# Mutating a nanobody against a putative DsbA family isomerase

Target, a putative DsbA family dithiol-disulfide isomerase from Phenylobacterium: MDQTLKQPRRKAAKRPTSEHLVERIRETLLYFGGEAHRRDVIANVAREVGVDVKNIPEDFESAVIVSFEEIWRDEARRALYGFHLRFGEGSHRWGLKAATAH

Starting nanobody: QVQLQESGGGLVQPGGSLRLSCAASGFTFSDYEMSWVRQAPGEGREWVSTILRDPSYTYYADSVKGRFTIARDNVKNTLYLLMDSLKSDDTAVYYCARIGRGLRGFDYWGQGTQVTVSS

Computed backbone of the complex, before any changes:
Amino acid sequence: MDQTLKQPRRKAAKRPTSEHLVERIRETLLYFGGEAHRRDVIANVAREVGVDVKNIPEDFESAVIVSFEEIWRDEARRALYGFHLRFGEGSHRWGLKAATAH
Amino acid sequence: QVQLQESGGGLVQPGGSLRLSCAASGFTFSDYEMSWVRQAPGEGREWVSTILRDPSYTYYADSVKGRFTIARDNVKNTLYLLMDSLKSDDTAVYYCARIGRGLRGFDYWGQGTQVTVSS
């Protein structure tokens, strides 16, 4: 079947969220001092896994966003990873709880 | 002791297909994300594709999406790039690269394999 002008559908990383990607998000937030805009987190994670930061694929960007948001929405996993949204759900400013060591 | 060795390059006509392989040794292959990166004559290096430790998580540059498939065999310690519908713009040296842990990018590279698509 010909691929037409349809956008590729995202099939990877449905559930569960990749632990390796989540850990890179957490380490990136620590690197930025505990809080950063998600575009900066996405760019740093992309660089770490060799993705071209000047042309980040939409499915990669989505995978990073889904990974953070799914962990944050689950209270037990949120607490485990220390993910925090100072401005509430849906905020693009991602963070870690204060005093998260590393 | 880390070694990455690419093979499978060659000369092919536009619309043709090639399968590249990268044999890995000297490390626990399944513990690392892996990428293909290419370099055309006179150009900088261009990221092509990345596969995570779980092989179902694959990502592609827009220029190759839908034509190229990255795969890994963690039993045979081999990375693959299946290239279909090749174009002259795909002419490059293709490198297998290991993604380093932490905040580092690529920490080890193969020597590359030449792919030439001539019209």
């Amino acid at each position: 079947m010909d691929q037409t002008l349809k956008q590729p559908r995202r099939k990877a990383a449905k559930r569960p969220t990749s632990e390796h990607l989540v850990e890179r998000i957490r380490e990136t937030l620590l690197y930025f001092g505990g809080e950063a805009h998600r575009r900066d987190v996405i760019a740093n994670v992309a660089r770490e896994v060799g993705v071209d930061v000047k042309n980040i694929p939409e499915d990669f960007e989505s995978a990073v966003i889904v990974s953070f948001e799914e962990i944050w929405r689950d209270e037990a996993r949120r607490a485990l990873y220390g993910f925090h949204l100072r401005f509430g759900e849906g905020s693009h400013r991602w963070g870690l709880k204060a005093a998260t060591a590393h | 002791q880390v070694q990455l060795q690419e093979s499978g390059g060659g000369l092919v006509q536009p619309g043709g297909s090639l399968r590249l392989s990268c044999a890995a040794s000297g490390f626990t292959f399944s513990d690392y994300e892996m990428s293909w990166v290419r370099q055309a004559p006179g150009e900088g290096r261009e990221w092509v594709s990345t596969i995570l430790r779980d092989p179902s998580y694959t990502y592609y540059a827009d220029s190759v999406k839908g034509r190229f498939t990255i795969a890994r065999d963690n039993v045979k310690n081999t990375l693959y790039l299946l290239m279909d519908s090749l174009k002259s713009d795909d002419t490059a040296v293709y490198y297998c690269a290991r993604i380093g842990r932490g905040l580092r990018g690529f920490d080890y590279w193969g020597q590359g394999t030449q792919v030439t698509v001539s019209s």

Numbering runs sequentially along each chain, without an antibody scheme. The target site comprises a loop from Arg15 to Ser18, a helix bearing His20 and Arg24, a stretch from Arg47 to Asp52 that presents Val49 and Gly50, and a patch of Pro57, Asp59, Phe60 and Ala63.

All structures and outcomes here are computed predictions, plausible but untested by experiment. Each variant is made from the best binder so far, the incumbent, and compared with it.

## Variant 1

Binder Glu33, in CDR1, forms a salt bridge with target Arg24. Does Glu33→Trp compromise predicted binding relative to the starting design?

Prediction: Yes, it compromises it severely. The variant finds no reliable placement on the target. Losing the charge that pairs with the arginine is a likely cause, though tryptophan's bulk may contribute.

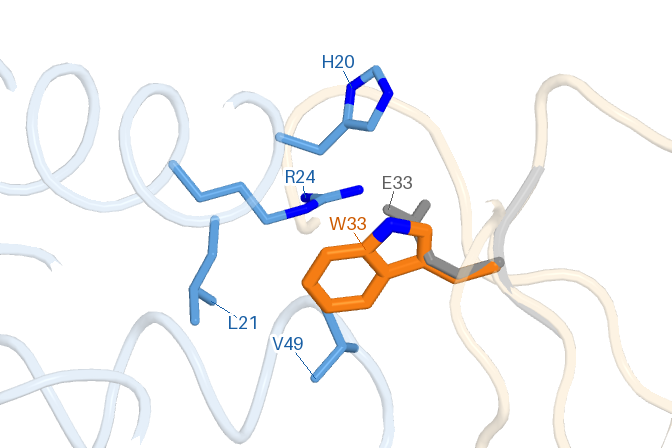
Glu33→Trp, laid onto the earlier pose, with the old side chain gray, the new one orange, and target His20, Leu21, Arg24 and Val49 blue. These views use one predicted model apiece and draw its polar contacts as dashes; only those that persist from model to model count as bonds in the text.

## Variant 2

Binder Tyr57, in CDR2, hydrogen-bonds to the backbone of target Pro16 and rests on target Ser18. Binder Leu103, in CDR3, touches target Tyr31 and Glu48. What happens to predicted binding if we go with Tyr57→Trp and Leu103→Tyr?

Prediction: Nothing really; it's roughly unchanged, and the starting design stays. The tryptophan trades the hydrogen bond for contact along target Arg15, Thr17 and Ser18, while the new tyrosine still meets target Tyr31. The broader ring may offset what is lost.

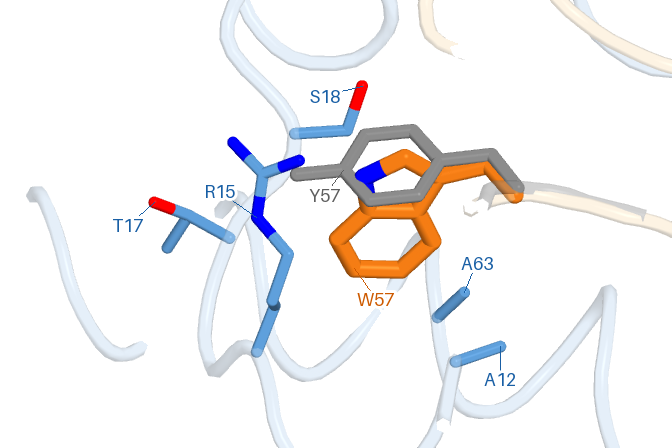
Tyr57→Trp near target Arg15, Thr17 and Ser18, with the old binder laid onto the new pose.

## Variant 3

In the binder's CDR2, Ser56 has no steady partner, while Tyr59 lies against target Asp59, Phe60 and Ala63. Is the modelled interaction likely to be reinforced by Ser56→Val with Tyr59→Phe?

Prediction: Yes, likely reinforced, and greatly. This becomes the incumbent. The valine reaches target Arg15, the phenylalanine keeps the tyrosine's partners, and binder Thr50 settles against target Val49. Valine may cover the arginine's hydrocarbon stem, and shedding a hydroxyl may suit the largely nonpolar patch, but neither mutation can be credited alone.

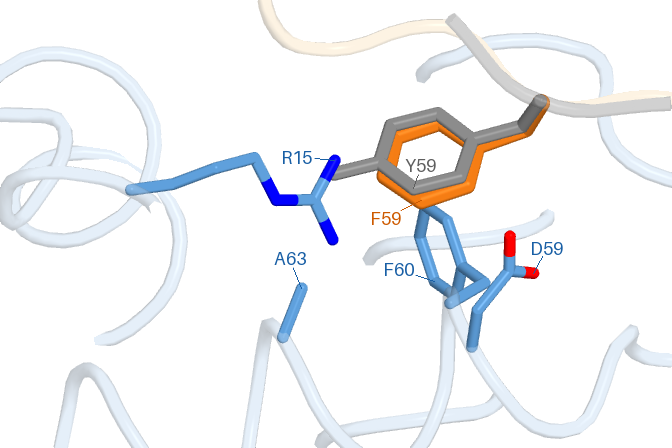
Tyr59→Phe beside target Arg15, Asp59, Phe60 and Ala63.

## Variant 4

Binder Ile99, in CDR3, touches target Val49. True or false: compared with the incumbent, Ile99→Tyr changes predicted binding very little.

Prediction: False; binding deteriorates sharply. The tyrosine spans target Arg47 through Gly50 and hydrogen-bonds to that arginine's backbone. Binder Trp47, in the framework, swaps its snug contact with target Gly50 for a backbone hydrogen bond. The added contacts don't explain the decline; perhaps the ring is too large to sit comfortably.

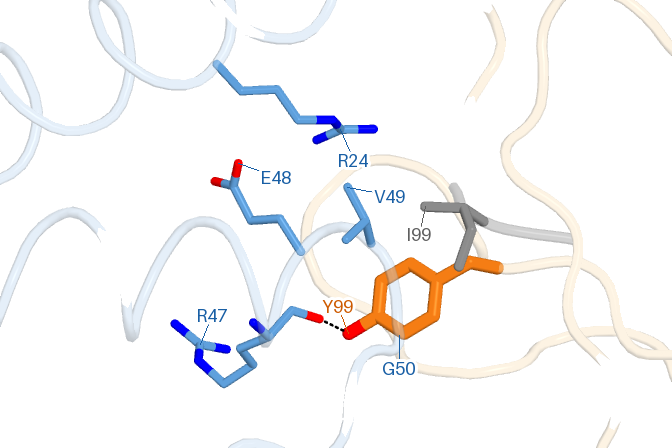
Ile99→Tyr beside target Arg24 and Arg47 through Gly50.

## Variant 5

Binder Leu52, in CDR2, leans on target Val49, and binder Gly102, in CDR3, grazes target Arg24 and Glu48. In predicted binding, is the Leu52→Ile, Gly102→Arg variant an improvement or a regression?

Prediction: A regression. The binder shifts, leaving the isoleucine just brushing target Ser18 and Val49, and the arginine just brushing target Glu27. Despite new contacts elsewhere, binder Thr50 also eases off target Val49, so poorer coverage of that nonpolar side chain may be the cost.

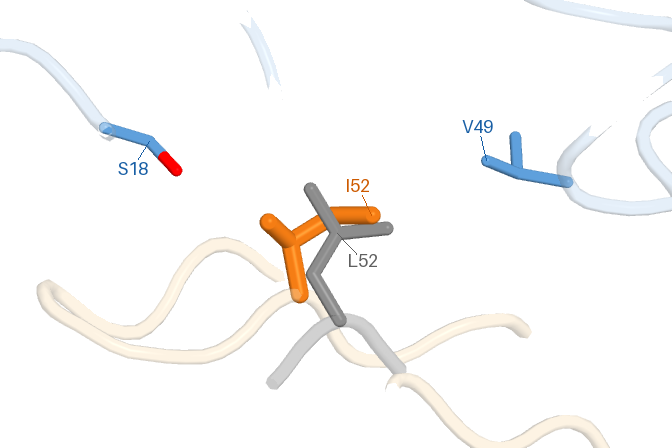
Leu52→Ile beside target Ser18 and Val49.

## Variant 6

Binder Thr50, in CDR2, touches target Val49 and hydrogen-bonds to its backbone. Binder Leu103 rests on target Tyr31. Does Thr50→Trp with Leu103→Lys compromise predicted binding relative to the incumbent?

Prediction: Yes, badly. The pose moves, the tryptophan meets target Val49 and Phe60 without the hydrogen bond, and the lysine finds no lasting partner. A large ring probably cannot mimic threonine's close polar contact, though either mutation could be responsible.

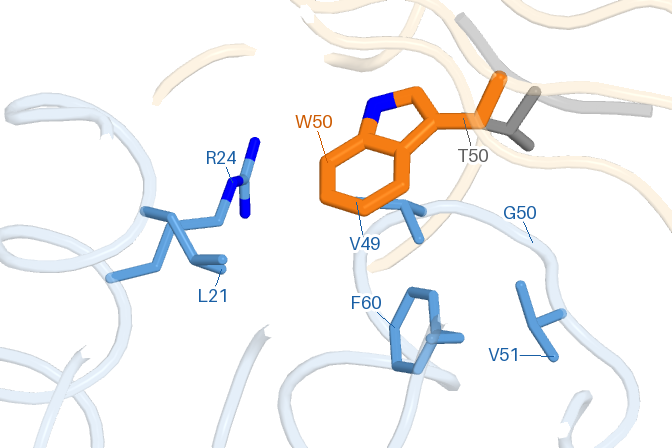
Thr50→Trp among target Val49, Gly50, Val51 and Phe60.

## Variant 7

Binder Leu52 contacts target Val49, while binder Gly100, in CDR3, only skims target Arg24. What happens to predicted binding if we go with Leu52→Asp and Gly100→Ala?

Prediction: Binding gets much weaker. In a shifted pose, the aspartate hydrogen-bonds to target Ser18 and the alanine's backbone to target Arg24. These bonds may not repay the lost nonpolar contact and the cost of drawing a carboxylate out of water.

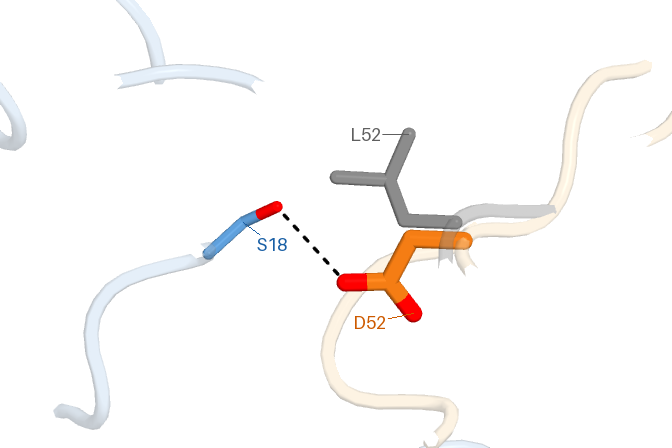
Leu52→Asp near target Ser18, with the old binder laid onto the new pose.

## Variant 8

Binder Glu33 pairs with target Arg24, and binder Ile99 touches target Val49. Is the modelled interaction likely to be reinforced by Glu33→Tyr with Ile99→Val?

Prediction: No, likely undermined, and heavily. No dependable pose emerges. As in variant 1, an aromatic ring replaces the glutamate, which points to the lost salt bridge, although the shorter valine may share the blame.

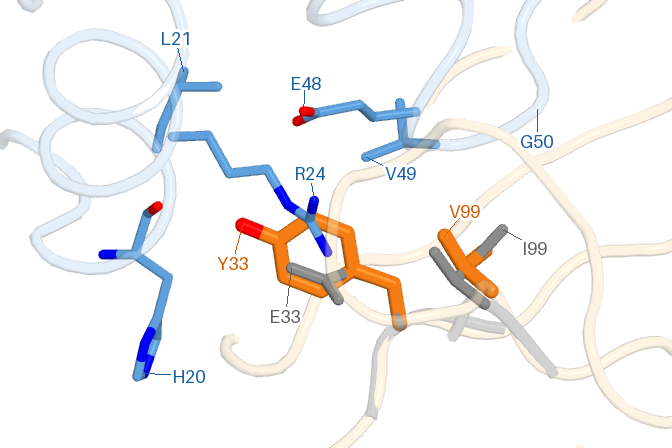
Glu33→Tyr and Ile99→Val, laid onto the earlier pose, near target His20, Arg24 and Val49.

## Variant 9

In the incumbent, binder Tyr57 lies against target Arg15, Ser18 and Ala63 and hydrogen-bonds to the backbone of target Pro16. True or false: Tyr57→Thr changes predicted binding very little.

Prediction: False; binding deteriorates. The threonine makes no persistent contact. It retains a hydroxyl but is probably too short to reach the surface that the ring covers.

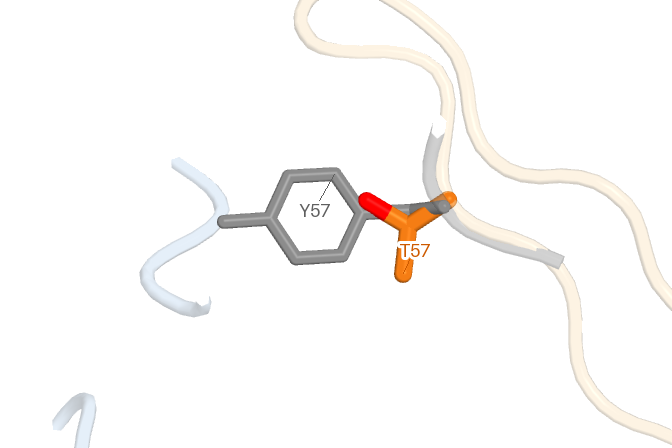
Tyr57→Thr, with the old binder laid onto the new pose and no target residue close enough to draw.

## Variant 10

Binder Phe59 sits on target Asp59, Phe60 and Ala63, and binder Leu103 on target Tyr31. In predicted binding, is the Phe59→Tyr, Leu103→Tyr variant an improvement or a regression?

Prediction: A large regression, with no convincing placement on the target. Restoring the hydroxyl at binder position 59 may undo some of variant 3's gain. Yet variant 2 carries both tyrosines and holds a pose, so the size of the decline is unexplained.

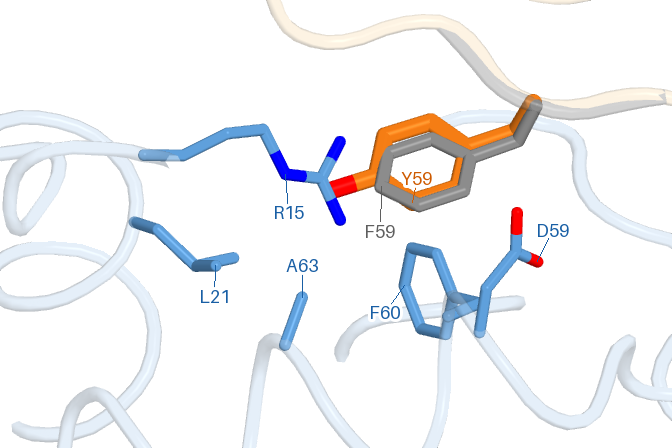
Phe59→Tyr, laid onto the earlier pose, near target Asp59, Phe60 and Ala63.

## Variant 11

Binder Thr50 touches target Val49 and bonds to its backbone, whereas binder Asp54, in CDR2, has no steady partner. Does Thr50→Ile with Asp54→Tyr compromise predicted binding relative to the incumbent?

Prediction: Yes, severely. The binder's placement becomes uncertain. Isoleucine is branched like threonine but lacks its hydroxyl, making the lost hydrogen bond a plausible cause; the tyrosine's effect cannot be separated out.

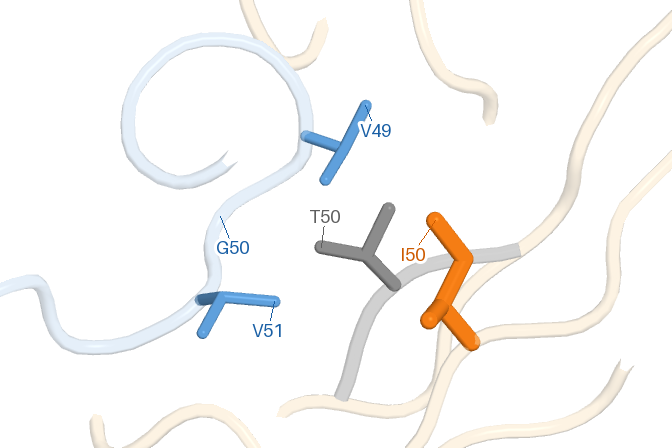
Thr50→Ile beside target Val49, Gly50 and Val51.

## Variant 12

Binder Tyr57 contacts target Arg15, Ser18 and Ala63 and bonds to the backbone of target Pro16. What happens to predicted binding if we go with Tyr57→Phe?

Prediction: Nothing really; it's about the same, and the incumbent stays. The phenylalanine lies along target Pro16, Thr17 and Ser18, and binder Leu52 gains contact with target Leu21. Together with variants 2 and 9, this suggests that the ring matters more than the hydrogen bond.

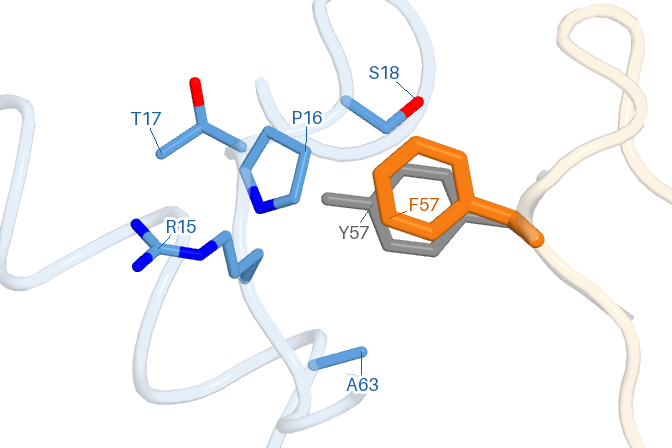
Tyr57→Phe beside target Arg15 through Ser18 and Ala63.

## Variant 13

In CDR3, binder Leu103 touches target Tyr31 and binder Phe106 covers target Gly50. Is the modelled interaction likely to be reinforced by Leu103→Phe with Phe106→Leu?

Prediction: No, likely undermined. The new phenylalanine reaches target Glu27, Tyr31 and Glu48, but the leucine scarcely meets target Gly50. Glycine leaves its backbone open to a flat ring, and losing that fit may outweigh the added contacts.

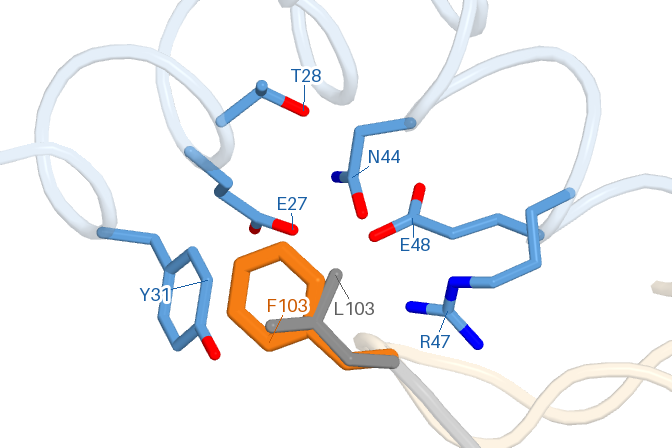
Leu103→Phe among target Glu27, Tyr31 and Glu48.

## Variant 14

Binder Ile99 rests against target Val49. True or false: compared with the incumbent, Ile99→Trp changes predicted binding very little.

Prediction: False; binding deteriorates greatly. The tryptophan spreads over target Arg47 through Gly50 and hydrogen-bonds to the backbone of target Glu48, while binder Thr50 loses its close fit against target Val49. As with tyrosine, a large ring seems to disturb neighbouring contacts.

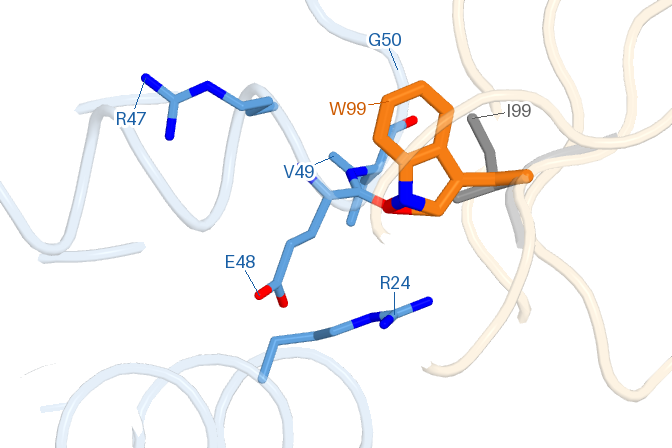
Ile99→Trp near target Arg47 through Gly50, with the old binder laid onto the new pose.

## Variant 15

Binder Thr50 touches and hydrogen-bonds to target Val49, and binder Phe106 lies on target Gly50. In predicted binding, is the Thr50→Ile, Phe106→Gln variant an improvement or a regression?

Prediction: A large regression. The binder shifts, the isoleucine contacts target Val49 and Phe60 without a hydrogen bond, and the glutamine only grazes target Glu48 through Gly50. Both mutations plausibly loosen the hold on the same short stretch.

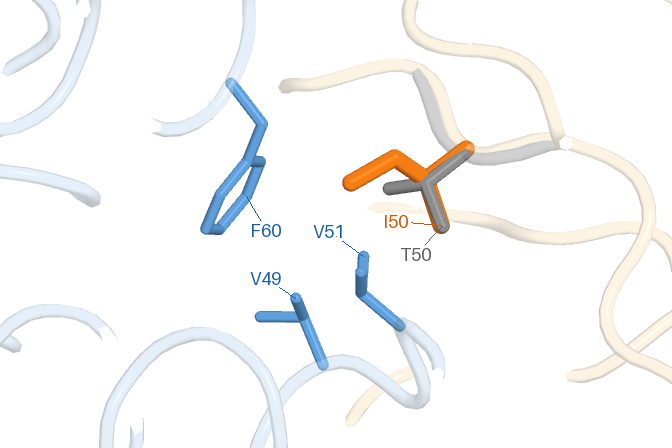
Thr50→Ile near target Val49, Val51 and Phe60, with the old binder laid onto the new pose.

## Variant 16

Binder Ile99 makes a nonpolar contact with target Val49. Does Ile99→Pro compromise predicted binding relative to the incumbent?

Prediction: No, it's a large improvement, and this becomes the incumbent. The proline fits against both target Val49 and Gly50, and binder Trp47 now hydrogen-bonds to that glycine's backbone instead of resting on it. The same swap occurs in variant 4, so it cannot alone explain the gain. More likely, proline's compact ring suits the space and stiffens the base of CDR3. The gain comes despite binder Arg101 approaching the similarly charged target Arg47.

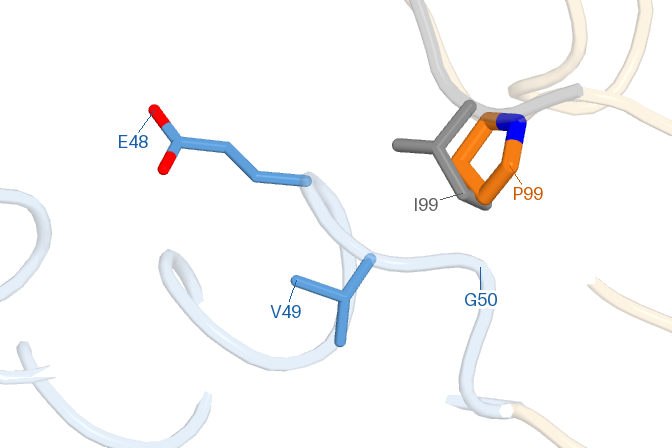
Ile99→Pro near target Glu48, Val49 and Gly50, with the old binder laid onto the new pose.

## Variant 17

Binder Phe59 contacts target Asp59, Phe60 and Ala63, and binder Pro99 contacts target Val49 and Gly50. What happens to predicted binding if we go with Phe59→Tyr and Pro99→Val?

Prediction: Binding gets much weaker. The tyrosine keeps the same partners, but the valine reaches only target Val49. As the pose shifts, binder Val56 leaves target Arg15 and binder Tyr57 leaves target Ala63. The added hydroxyl, the lost rigidity or both may be responsible.

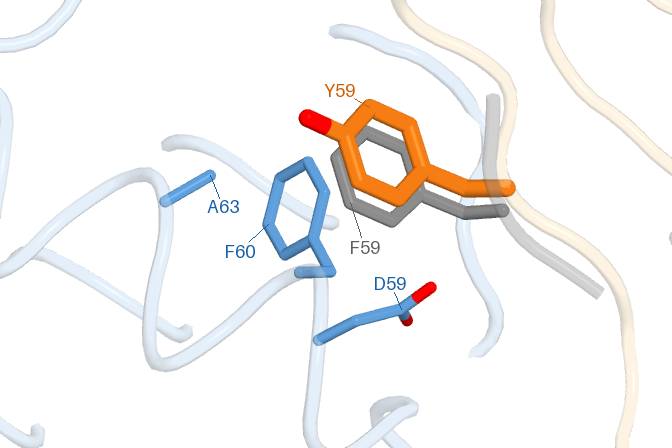
Phe59→Tyr beside target Asp59, Phe60 and Ala63.

## Variant 18

Binder Tyr57 engages target Arg15, Pro16, Ser18 and Ala63, and binder Phe106 covers target Gly50. Is the modelled interaction likely to be reinforced by Tyr57→Glu with Phe106→Asn?

Prediction: No, likely undermined by a wide margin. The glutamate merely brushes target Ser18 and Leu21, the asparagine has no steady partner, and the shifted binder loses its Val56 contact with target Arg15. Smaller polar side chains probably cannot replace the rings' broad surfaces.

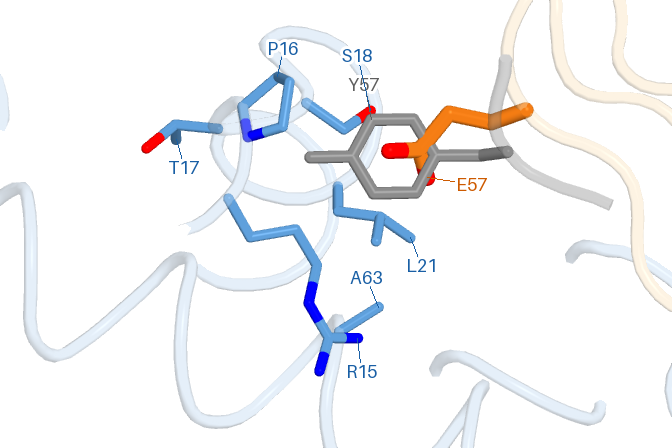
Tyr57→Glu near target Arg15 through Ser18, Leu21 and Ala63.

## What this target wants from a binder

The best design overall is variant 16, carrying Ser56→Val, Tyr59→Phe and Ile99→Pro. Its pose is confidently modelled, and it is predicted to bind far better than the start.

Final sequence: QVQLQESGGGLVQPGGSLRLSCAASGFTFSDYEMSWVRQAPGEGREWVSTILRDPVYTFYADSVKGRFTIARDNVKNTLYLLMDSLKSDDTAVYYCARPGRGLRGFDYWGQGTQVTVSS

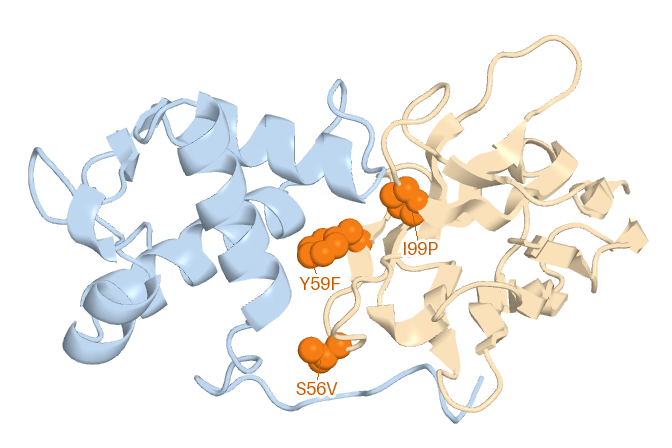
The final complex, with the target pale blue, the binder pale orange, and the side chains that differ from the start as orange spheres.

The predictions favor a close fit around target Val49 and Gly50. On the binder, that means compact Pro99, nonpolar Leu52, aromatic Phe106, and hydrogen bonds from Thr50 and Trp47 to the target backbone. Of these, only position 99 is tested alone, and Trp47 is never varied.

Elsewhere they favor acidic Glu33 on the binder opposite target Arg24, and an aromatic ring at binder position 57, with or without a hydroxyl, along the target's Arg15 to Ser18 loop. Binder Val56 and Phe59 are favored as a pair, meeting target Arg15 and the patch around target Phe60 respectively. Binder Lys65, also never varied, keeps a salt bridge with target Asp59.

The predictions argue against aromatic rings at binder positions 33 and 99 and against removing the ring at 57. Less certainly, they disfavor losing the hydroxyl at binder position 50, adding a charge at 52, restoring the hydroxyl at 59 or removing the ring at 106. Extra contacts alone are a poor guide, since several variants gain them and are still predicted to bind worse.